Substitutions in an antibody Fv against a LuxR-related regulator

The binder covered a largely helical surface of a LuxR C-terminal-related transcriptional regulator from Streptomycetaceae, where charged side chains lay among leucines and a loop phenylalanine. All structures and binding effects were computed, and none was tested experimentally.

Target sequence: MTHDHLDRLRIAADRTKGLSRRRAEVLDLIGKDFSNQEIAALLQIEERTVKAHTAALFEQLGVGSRIQLAQAALLCRLEDCT

Starting Fv: VH: EVQLVESGGGLVQPGGSLRLSCAASGFDIGRANIHWVRQAPGKGLEWLGEIFAKIGTTDYADSVKGRFTISADTSKNTAYLQMNSLRAEDTAVYYCARSFGSFGRKYLDYWGQGTLVTVSS VL: DIQMTQSPSSLSASVGDRVTITCRASQDIDDDLAWYQQKPGKAPKLLIYSASTLQSGVPSRFSGSGSGTDFTLTISSLQPEDFATYYCQQGYNRRPTFGQGTKVEIK

Predicted structure:
């Protein structure tokens, strides 16, 4: 495990404080291992809207993969960052 | 079809202990938060605590912290409420309920039928 | 903890009446408010989440409004099956809390 990977996840977890409500909901469900289609059904929105939120999450949290989004969500839960 | 079924309620003496179970079906509790909520006879709803079963993190209401412990066994799709040092004021119907929100938006979309705990001499 | 105060504690109304129940939070909770219906001997049922979004299967005569600290549940035309106790609940922070409930009785 590299310092850079862990540092990026901690920064991403801290950045969750600035998320819009909808993006926080999407991130939370990614951390619970839901697919975009499942998230769309749970939030009663279109899957393309979930994809747009996911793309914004990559940019806003500074991570490059869905796995890193999930890791950031779980780390935030463990550290109680919201 | 989502279901939650509480069990383990009954009559217990003050100072006693009791363990409640919340058996879930139709969803994976590792994808959810499971909450315990109680309602004393003729009274309102009181949130007691929650667990995010995937990683085992918990939170508790001040009124039960230190006496009640929430746990989960994801392999059995079941959450538990261990109640110790029971008092008469713990007499209530105990519900378990599900939410998906961890960072806010904690809405309880499915509830079990409840199980009665009576604490009496 | 965020205190949730409902008003009134109880009310009586006739079938067809417009019923309004209010809920006040002790601090700004954005729109993180849910409403539940509970009939005697039954578990609570989620009616509304995010202050104004109806849960699937809930009749359109139910509506919710508000943000910040003041919230309202409205039943536009009371039906006999709406005789129940109603609770608000904030989901804003880590420790959800409920209002004390409002009992709706049919005259």
């Amino acid at each position: 495990m590299t310092h850079d990977h862990l540092d990026r996840l901690r920064i991403a977890a801290d950045r969750t404080k600035g998320l819009s409500r909808r993006r926080a909901e999407v991130l939370d469900l990614i951390g619970k291992d839901f697919s975009n289609q499942e998230i769309a059904a749970l939030l009663q929105i279109e899957e393309r809207t979930v994809k747009a939120h996911t793309a914004a999450l990559f940019e806003q949290l500074g991570v490059g993969s869905r796995i890193q989004l999930a890791q950031a969500a779980l780390l935030c839960r463990l550290e109680d960052c919201t | 079809e989502v279901q939650l079924v509480e069990s383990g309620g009954g009559l217990v003496q003050p100072g006693g202990s009791l363990r409640l179970s919340c058996a879930a079906s139709g969803f994976d509790i590792g994808r959810a938060n499971i909450h315990w909520v109680r309602q004393a006879p003729g009274k309102g709803l009181e949130w007691l605590g929650e667990i995010f079963a995937k990683i085992g993190t918990t939170d508790y209401a001040d009124s039960v912290k230190g006496r009640f412990t929430i746990s989960a066994d994801t392999s059995k799709n079941t959450a538990y409420l261990q109640m110790n040092s029971l008092r008469a004021e713990d007499t209530a119907v105990y519900y378990c309920a599900r939410s998906f929100g961890s960072f806010g938006r904690k809405y309880l979309d499915y509830w079990g039928q409840g199980t009665l705990v009576t604490v009496s001499s | 903890d965020i205190q949730m105060t409902q008003s009134p504690s109880s009310l009586s109304a006739s079938v067809g009446d417009r019923v309004t129940i209010t809920c006040r939070a002790s601090q700004d909770i954005d729109d993180d408010l849910a409403w539940y219906q509970q009939k005697p001997g039954k578990a609570p049922k989620l009616l509304i989440y995010s202050a104004s979004t109806l849960q699937s299967g809930v009749p359109s005569r139910f509506s919710g409004s508000g943000s910040g600290t003041d919230f309202t549940l409205t039943i536009s035309s009371l039906q006999p099956e709406d005789f129940a106790t109603y609770y608000c609940q904030q989901g804003y922070n880590r420790r959800p809390t409920f209002g004390q409930g409002t009992k709706v009785e049919i005259k």

Numbering is sequential along each chain. Binder residues carry HC (heavy chain) or LC (light chain), and unprefixed residues belong to the target. Each step was compared with the parent sequence, the best design up to that point.

1. Substitution HC R31K was predicted to underperform the parent sequence. In CDR-H1, HC Arg31 had packed against target Lys32 and Phe34, hydrogen-bonded to the Asp33 backbone and formed a salt bridge with Glu38. The variant could not be placed reliably. Lysine kept the charge, suggesting that arginine's reach and branched hydrogen-bonding group also mattered.

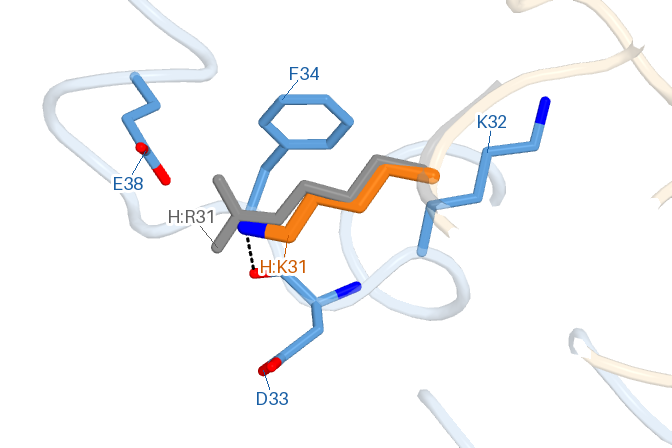
HC R31K is shown with the old side chain in gray, the new one in orange, and target Lys32, Asp33, Phe34 and Glu38 in blue. Dashes in these pictures mark polar contacts in a single prediction; a bond that most other predictions lack is treated as absent in the text.

2. For HC F100T, predicted binding was weaker than that of the parent sequence. HC Phe100, in CDR-H3, had rested against Leu29, Phe34 and Leu42 while its backbone hydrogen-bonded to Lys32. No dependable pose emerged, but threonine was probably too small and polar for this hydrophobic patch.

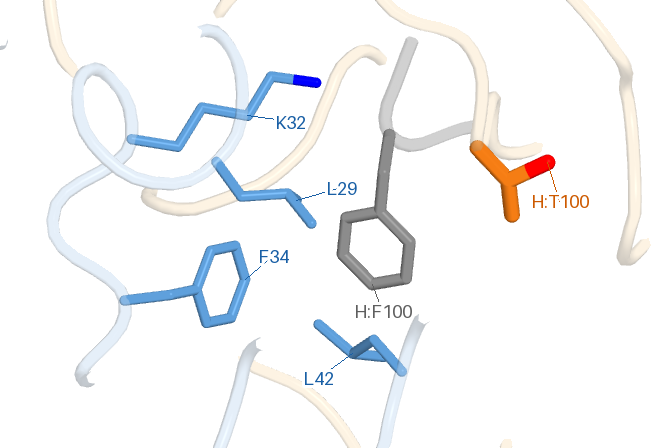
HC F100T is shown with target Leu29, Lys32, Phe34 and Leu42.

3. With HC R31F, binding was expected to decrease, and the modeled orientation was uncertain. Phenylalanine could in principle pack against Phe34, but could supply neither the salt bridge to Glu38 nor the hydrogen bond to Asp33.

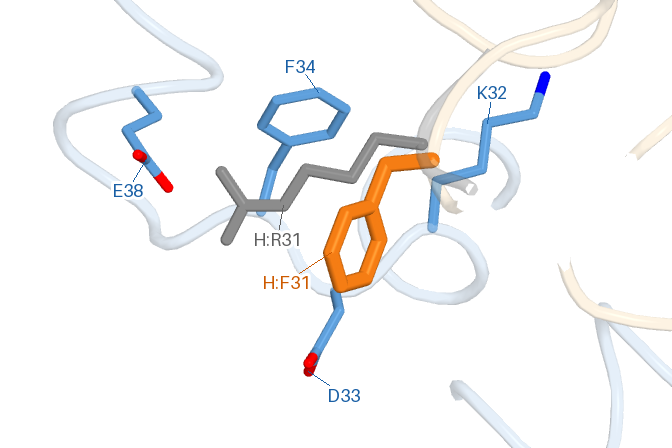
HC R31F is overlaid on the parent pose, with target Lys32, Asp33, Phe34 and Glu38.

4. The HC F100E variant was predicted to engage the target less strongly than the parent sequence. Its contacts could not be established. A carboxylate among Leu29, Phe34 and Leu42 would likely shed water at a cost while giving up the ring's nonpolar packing.

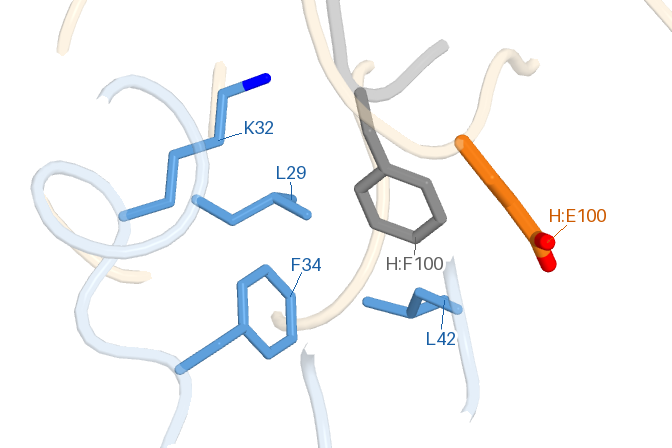
HC F100E is shown with target Leu29, Lys32, Phe34 and Leu42.

5. Under HC I55M, computed binding was impaired. HC Ile55, in CDR-H2, had lain against Arg77 and Leu78, and the variant's placement was unreliable. Methionine is also hydrophobic, so its longer, more flexible, unbranched shape may have been the drawback.

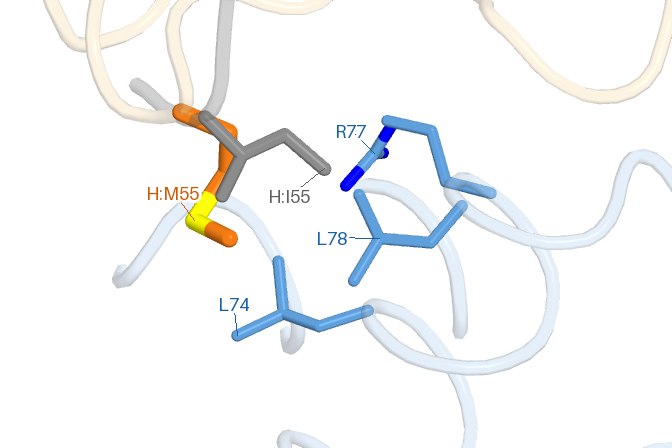
HC I55M is shown with target Leu74, Arg77 and Leu78.

6. Substitution HC F103A ranked below the parent sequence in predicted binding. The CDR-H3 ring had contacted Asp28, Ala73, Cys76 and Thr82. The model did not settle on a binding mode, plausibly because a methyl group could not cover that surface.

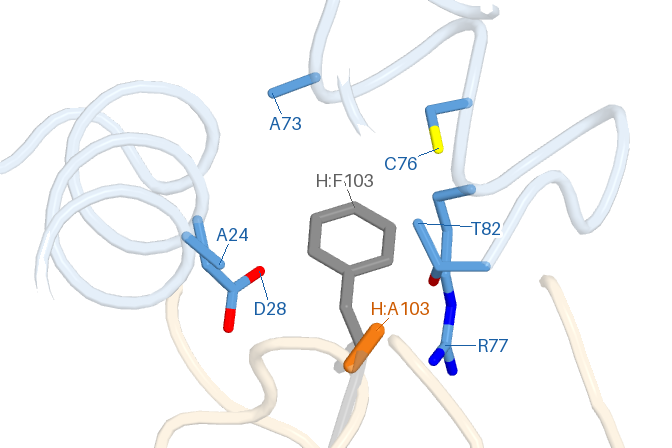
HC F103A is overlaid on the parent pose, with target residues including Asp28, Ala73, Cys76 and Thr82.

7. For HC K54P, predicted binding was weaker. HC Lys54 had only grazed Gly31, Asp33 and Leu74, which did little to explain the result, and the variant's pose was uncertain. Proline restricts the backbone and might have distorted CDR-H2.

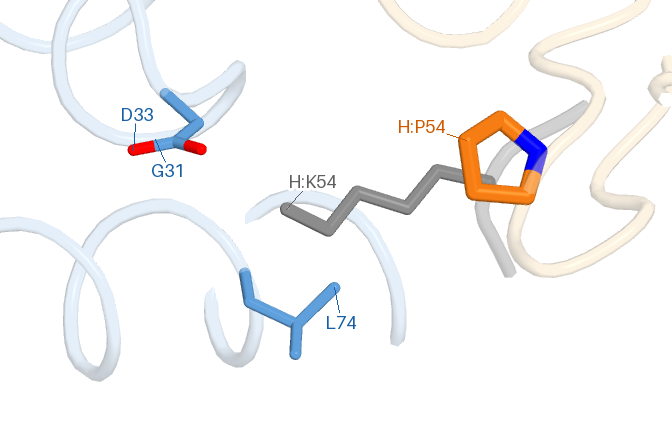
HC K54P is shown with target Gly31, Asp33 and Leu74.

8. With HC F100L, binding was expected to stay about level. Leucine retained the backbone hydrogen bond to Lys32 and the packing on Leu42, although contact with Leu29 and Phe34 lapsed. A sizable nonpolar side chain apparently sufficed without aromaticity. The parent sequence was kept.

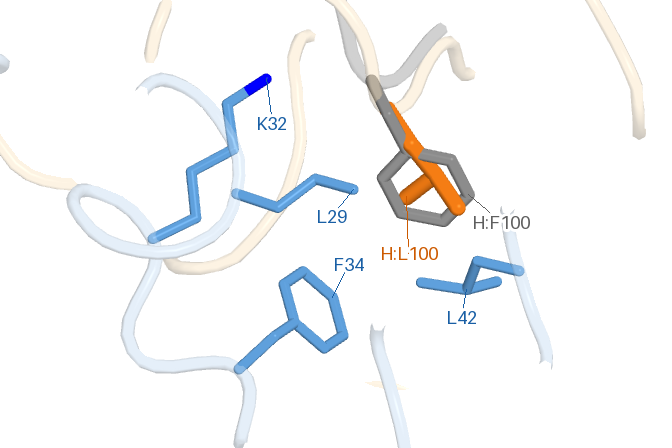
HC F100L is shown with target Leu29, Lys32, Phe34 and Leu42.

9. The HC R31N variant was predicted to bind less strongly, and it yielded no trustworthy pose. Asparagine can donate hydrogen bonds, but it is neutral and was probably too short to span Asp33 and Glu38 as arginine had. The starting design remained the parent sequence.

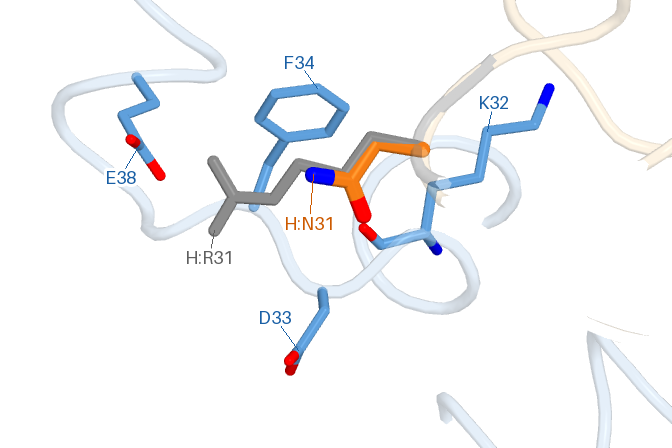
HC R31N is overlaid on the parent pose, with target Lys32, Asp33, Phe34 and Glu38.

10. Under HC G101L, computed binding was greatly improved. The CDR-H3 glycine had merely brushed Asp28 and Lys32, whereas leucine packed against Glu25, Asp28 and Leu29. It likely filled unused space on the helix, where even acidic residues offer nonpolar carbon atoms. Elsewhere, HC Phe103 left Cys76 and LC Asp31 lost its salt bridge to Arg21, while HC Arg105 was no longer close to the like charge of Arg21. This variant became the parent sequence.

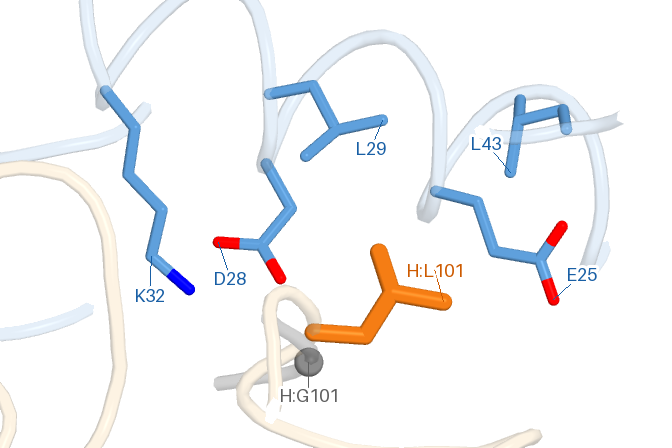
HC G101L is shown with target Glu25, Asp28, Leu29, Lys32 and Leu43.

11. Substitution HC F52S was predicted to underperform the new parent sequence. The CDR-H2 ring had packed against Lys32, Leu74 and Arg77, while serine made only a hydrogen bond to Arg77. Hydrogen bonds from HC Asn33 to Lys32 and from HC Ser102 to Asp28 also disappeared, as did the packing of HC Lys54 on Leu74. The ring thus appeared to brace its neighbors as well as cover the target.

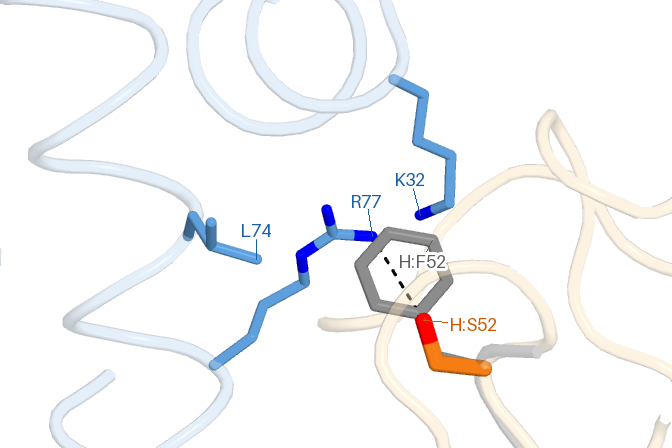
HC F52S is shown with target Lys32, Leu74 and Arg77.

12. For HC I55L, predicted binding was roughly on par with the parent sequence. Leucine kept the contact with Leu78 and exchanged Arg77 for Leu74, suggesting that either branched isomer suited this site. HC Arg105 gained packing on Arg22, but HC Ser102 lost its packing on Arg77, and LC Asp32 approached the similarly charged Glu25. The substitution was not carried forward.

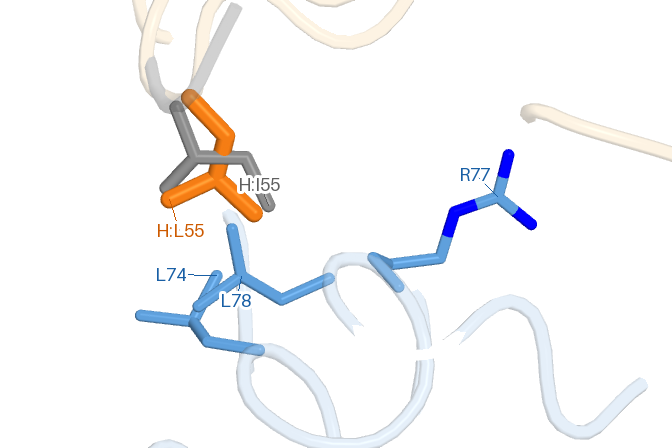
HC I55L is shown with target Leu74, Arg77 and Leu78.

13. With HC G104S, binding was expected to increase. This CDR-H3 glycine had made only marginal contact with Glu25, and serine formed a hydrogen bond to it. A small hydroxyl-bearing side chain probably suited the nearby carboxylate by adding a donor with little bulk. The backbone of LC Tyr92 also gained a hydrogen bond to Arg21. The substitution joined HC G101L in the parent sequence.

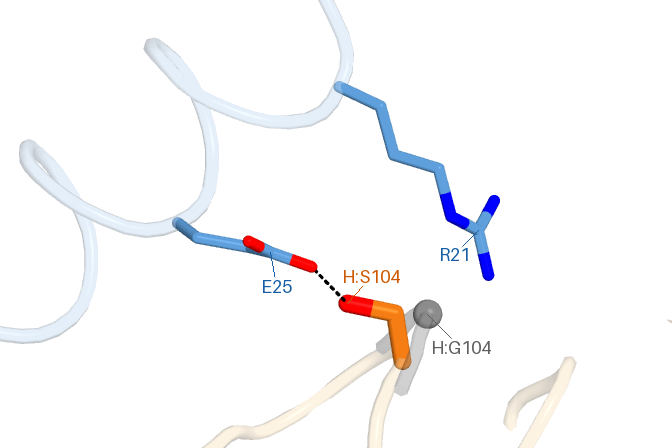
HC G104S is shown with target Arg21 and Glu25.

14. The LC Y92H variant was predicted to engage the target about as strongly as the parent sequence. In CDR-L3, tyrosine had provided packing and a backbone hydrogen bond to Arg21, whereas histidine made no persistent contact. HC Phe103 also stopped packing on Glu25, and LC Tyr49 on Gln44. A new hydrogen bond from HC Ser102 to Arg77 may have compensated, along with packing of HC Arg105 on Arg21 despite their like charges. Tyrosine was retained.

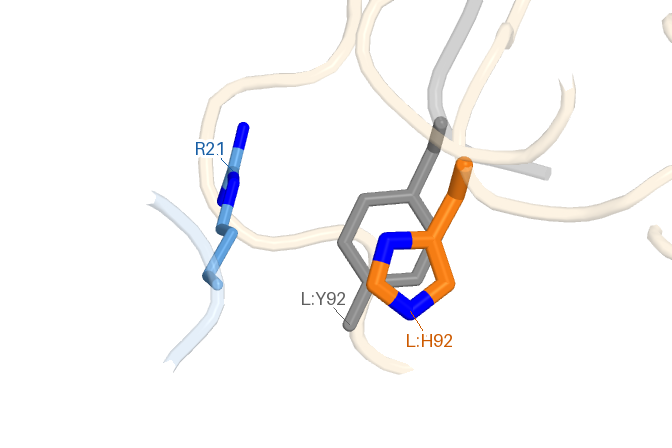
LC Y92H is shown with target Arg21.

15. Under HC F100H, computed binding was severely impaired. In this parent sequence, HC Phe100 had packed on Phe34 and Leu42 and kept its backbone bond to Lys32. The variant could not be positioned with confidence. Since leucine had been tolerated earlier, histidine's polarity was the likely liability, despite its aromatic ring.

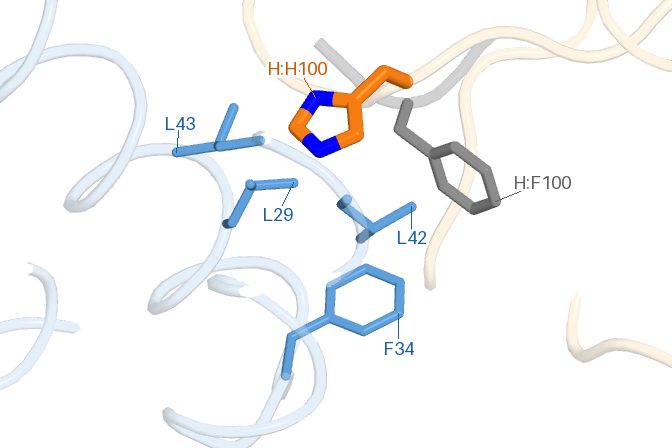
HC F100H is overlaid on the parent pose, with target Leu29, Phe34, Leu42 and Leu43.

16. Substitution HC G30S approximately matched the parent sequence in predicted binding. Neither residue at this CDR-H1 position made lasting contact with the target, so the added hydroxyl apparently had no partner there. Glycine was kept.

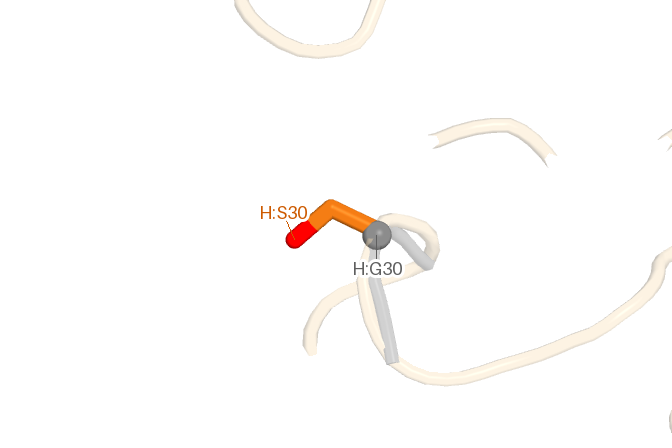
HC G30S is shown with no target residue close enough to be drawn.

The best design overall was that of step 13, carrying HC G101L and HC G104S. It was predicted to bind far better than the starting Fv, although its modeled interface was only moderately confident.

Final Fv: VH: EVQLVESGGGLVQPGGSLRLSCAASGFDIGRANIHWVRQAPGKGLEWLGEIFAKIGTTDYADSVKGRFTISADTSKNTAYLQMNSLRAEDTAVYYCARSFLSFSRKYLDYWGQGTLVTVSS VL: DIQMTQSPSSLSASVGDRVTITCRASQDIDDDLAWYQQKPGKAPKLLIYSASTLQSGVPSRFSGSGSGTDFTLTISSLQPEDFATYYCQQGYNRRPTFGQGTKVEIK

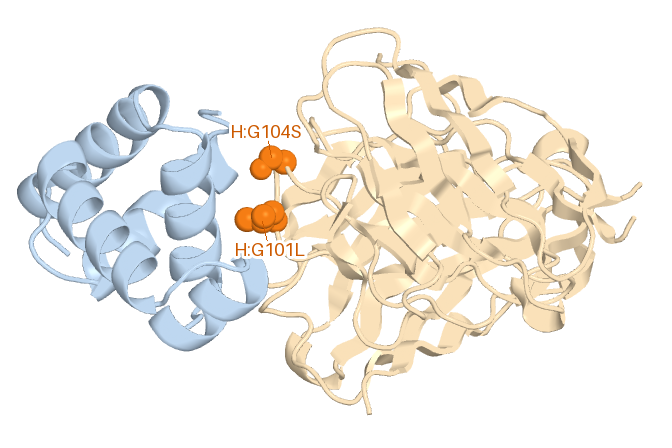
The final complex is shown with the target in pale blue, the binder in pale orange, and the side chains differing from the start as orange spheres.

The predictions favored a CDR-H3 fitted closely to the target helix bearing Glu25, Asp28 and Leu29, with leucine at HC 101 for packing and serine at HC 104 for hydrogen bonding. They favored bulky nonpolar side chains around these: phenylalanine or leucine at HC 100 against Leu42, and phenylalanine at HC 103 and HC 52. Isoleucine or leucine suited HC 55 beside Leu78, and arginine was preferred at HC 31 for Asp33 and Glu38. Salt bridges from HC Arg105 to Glu25, LC Asp32 to Arg21 and LC Arg94 to Asp80 persisted, but their contributions were untested. The models argued against polar or charged residues at HC 100, small residues at HC 52 or HC 103, proline at HC 54, methionine at HC 55, and every replacement tried for HC Arg31, including lysine.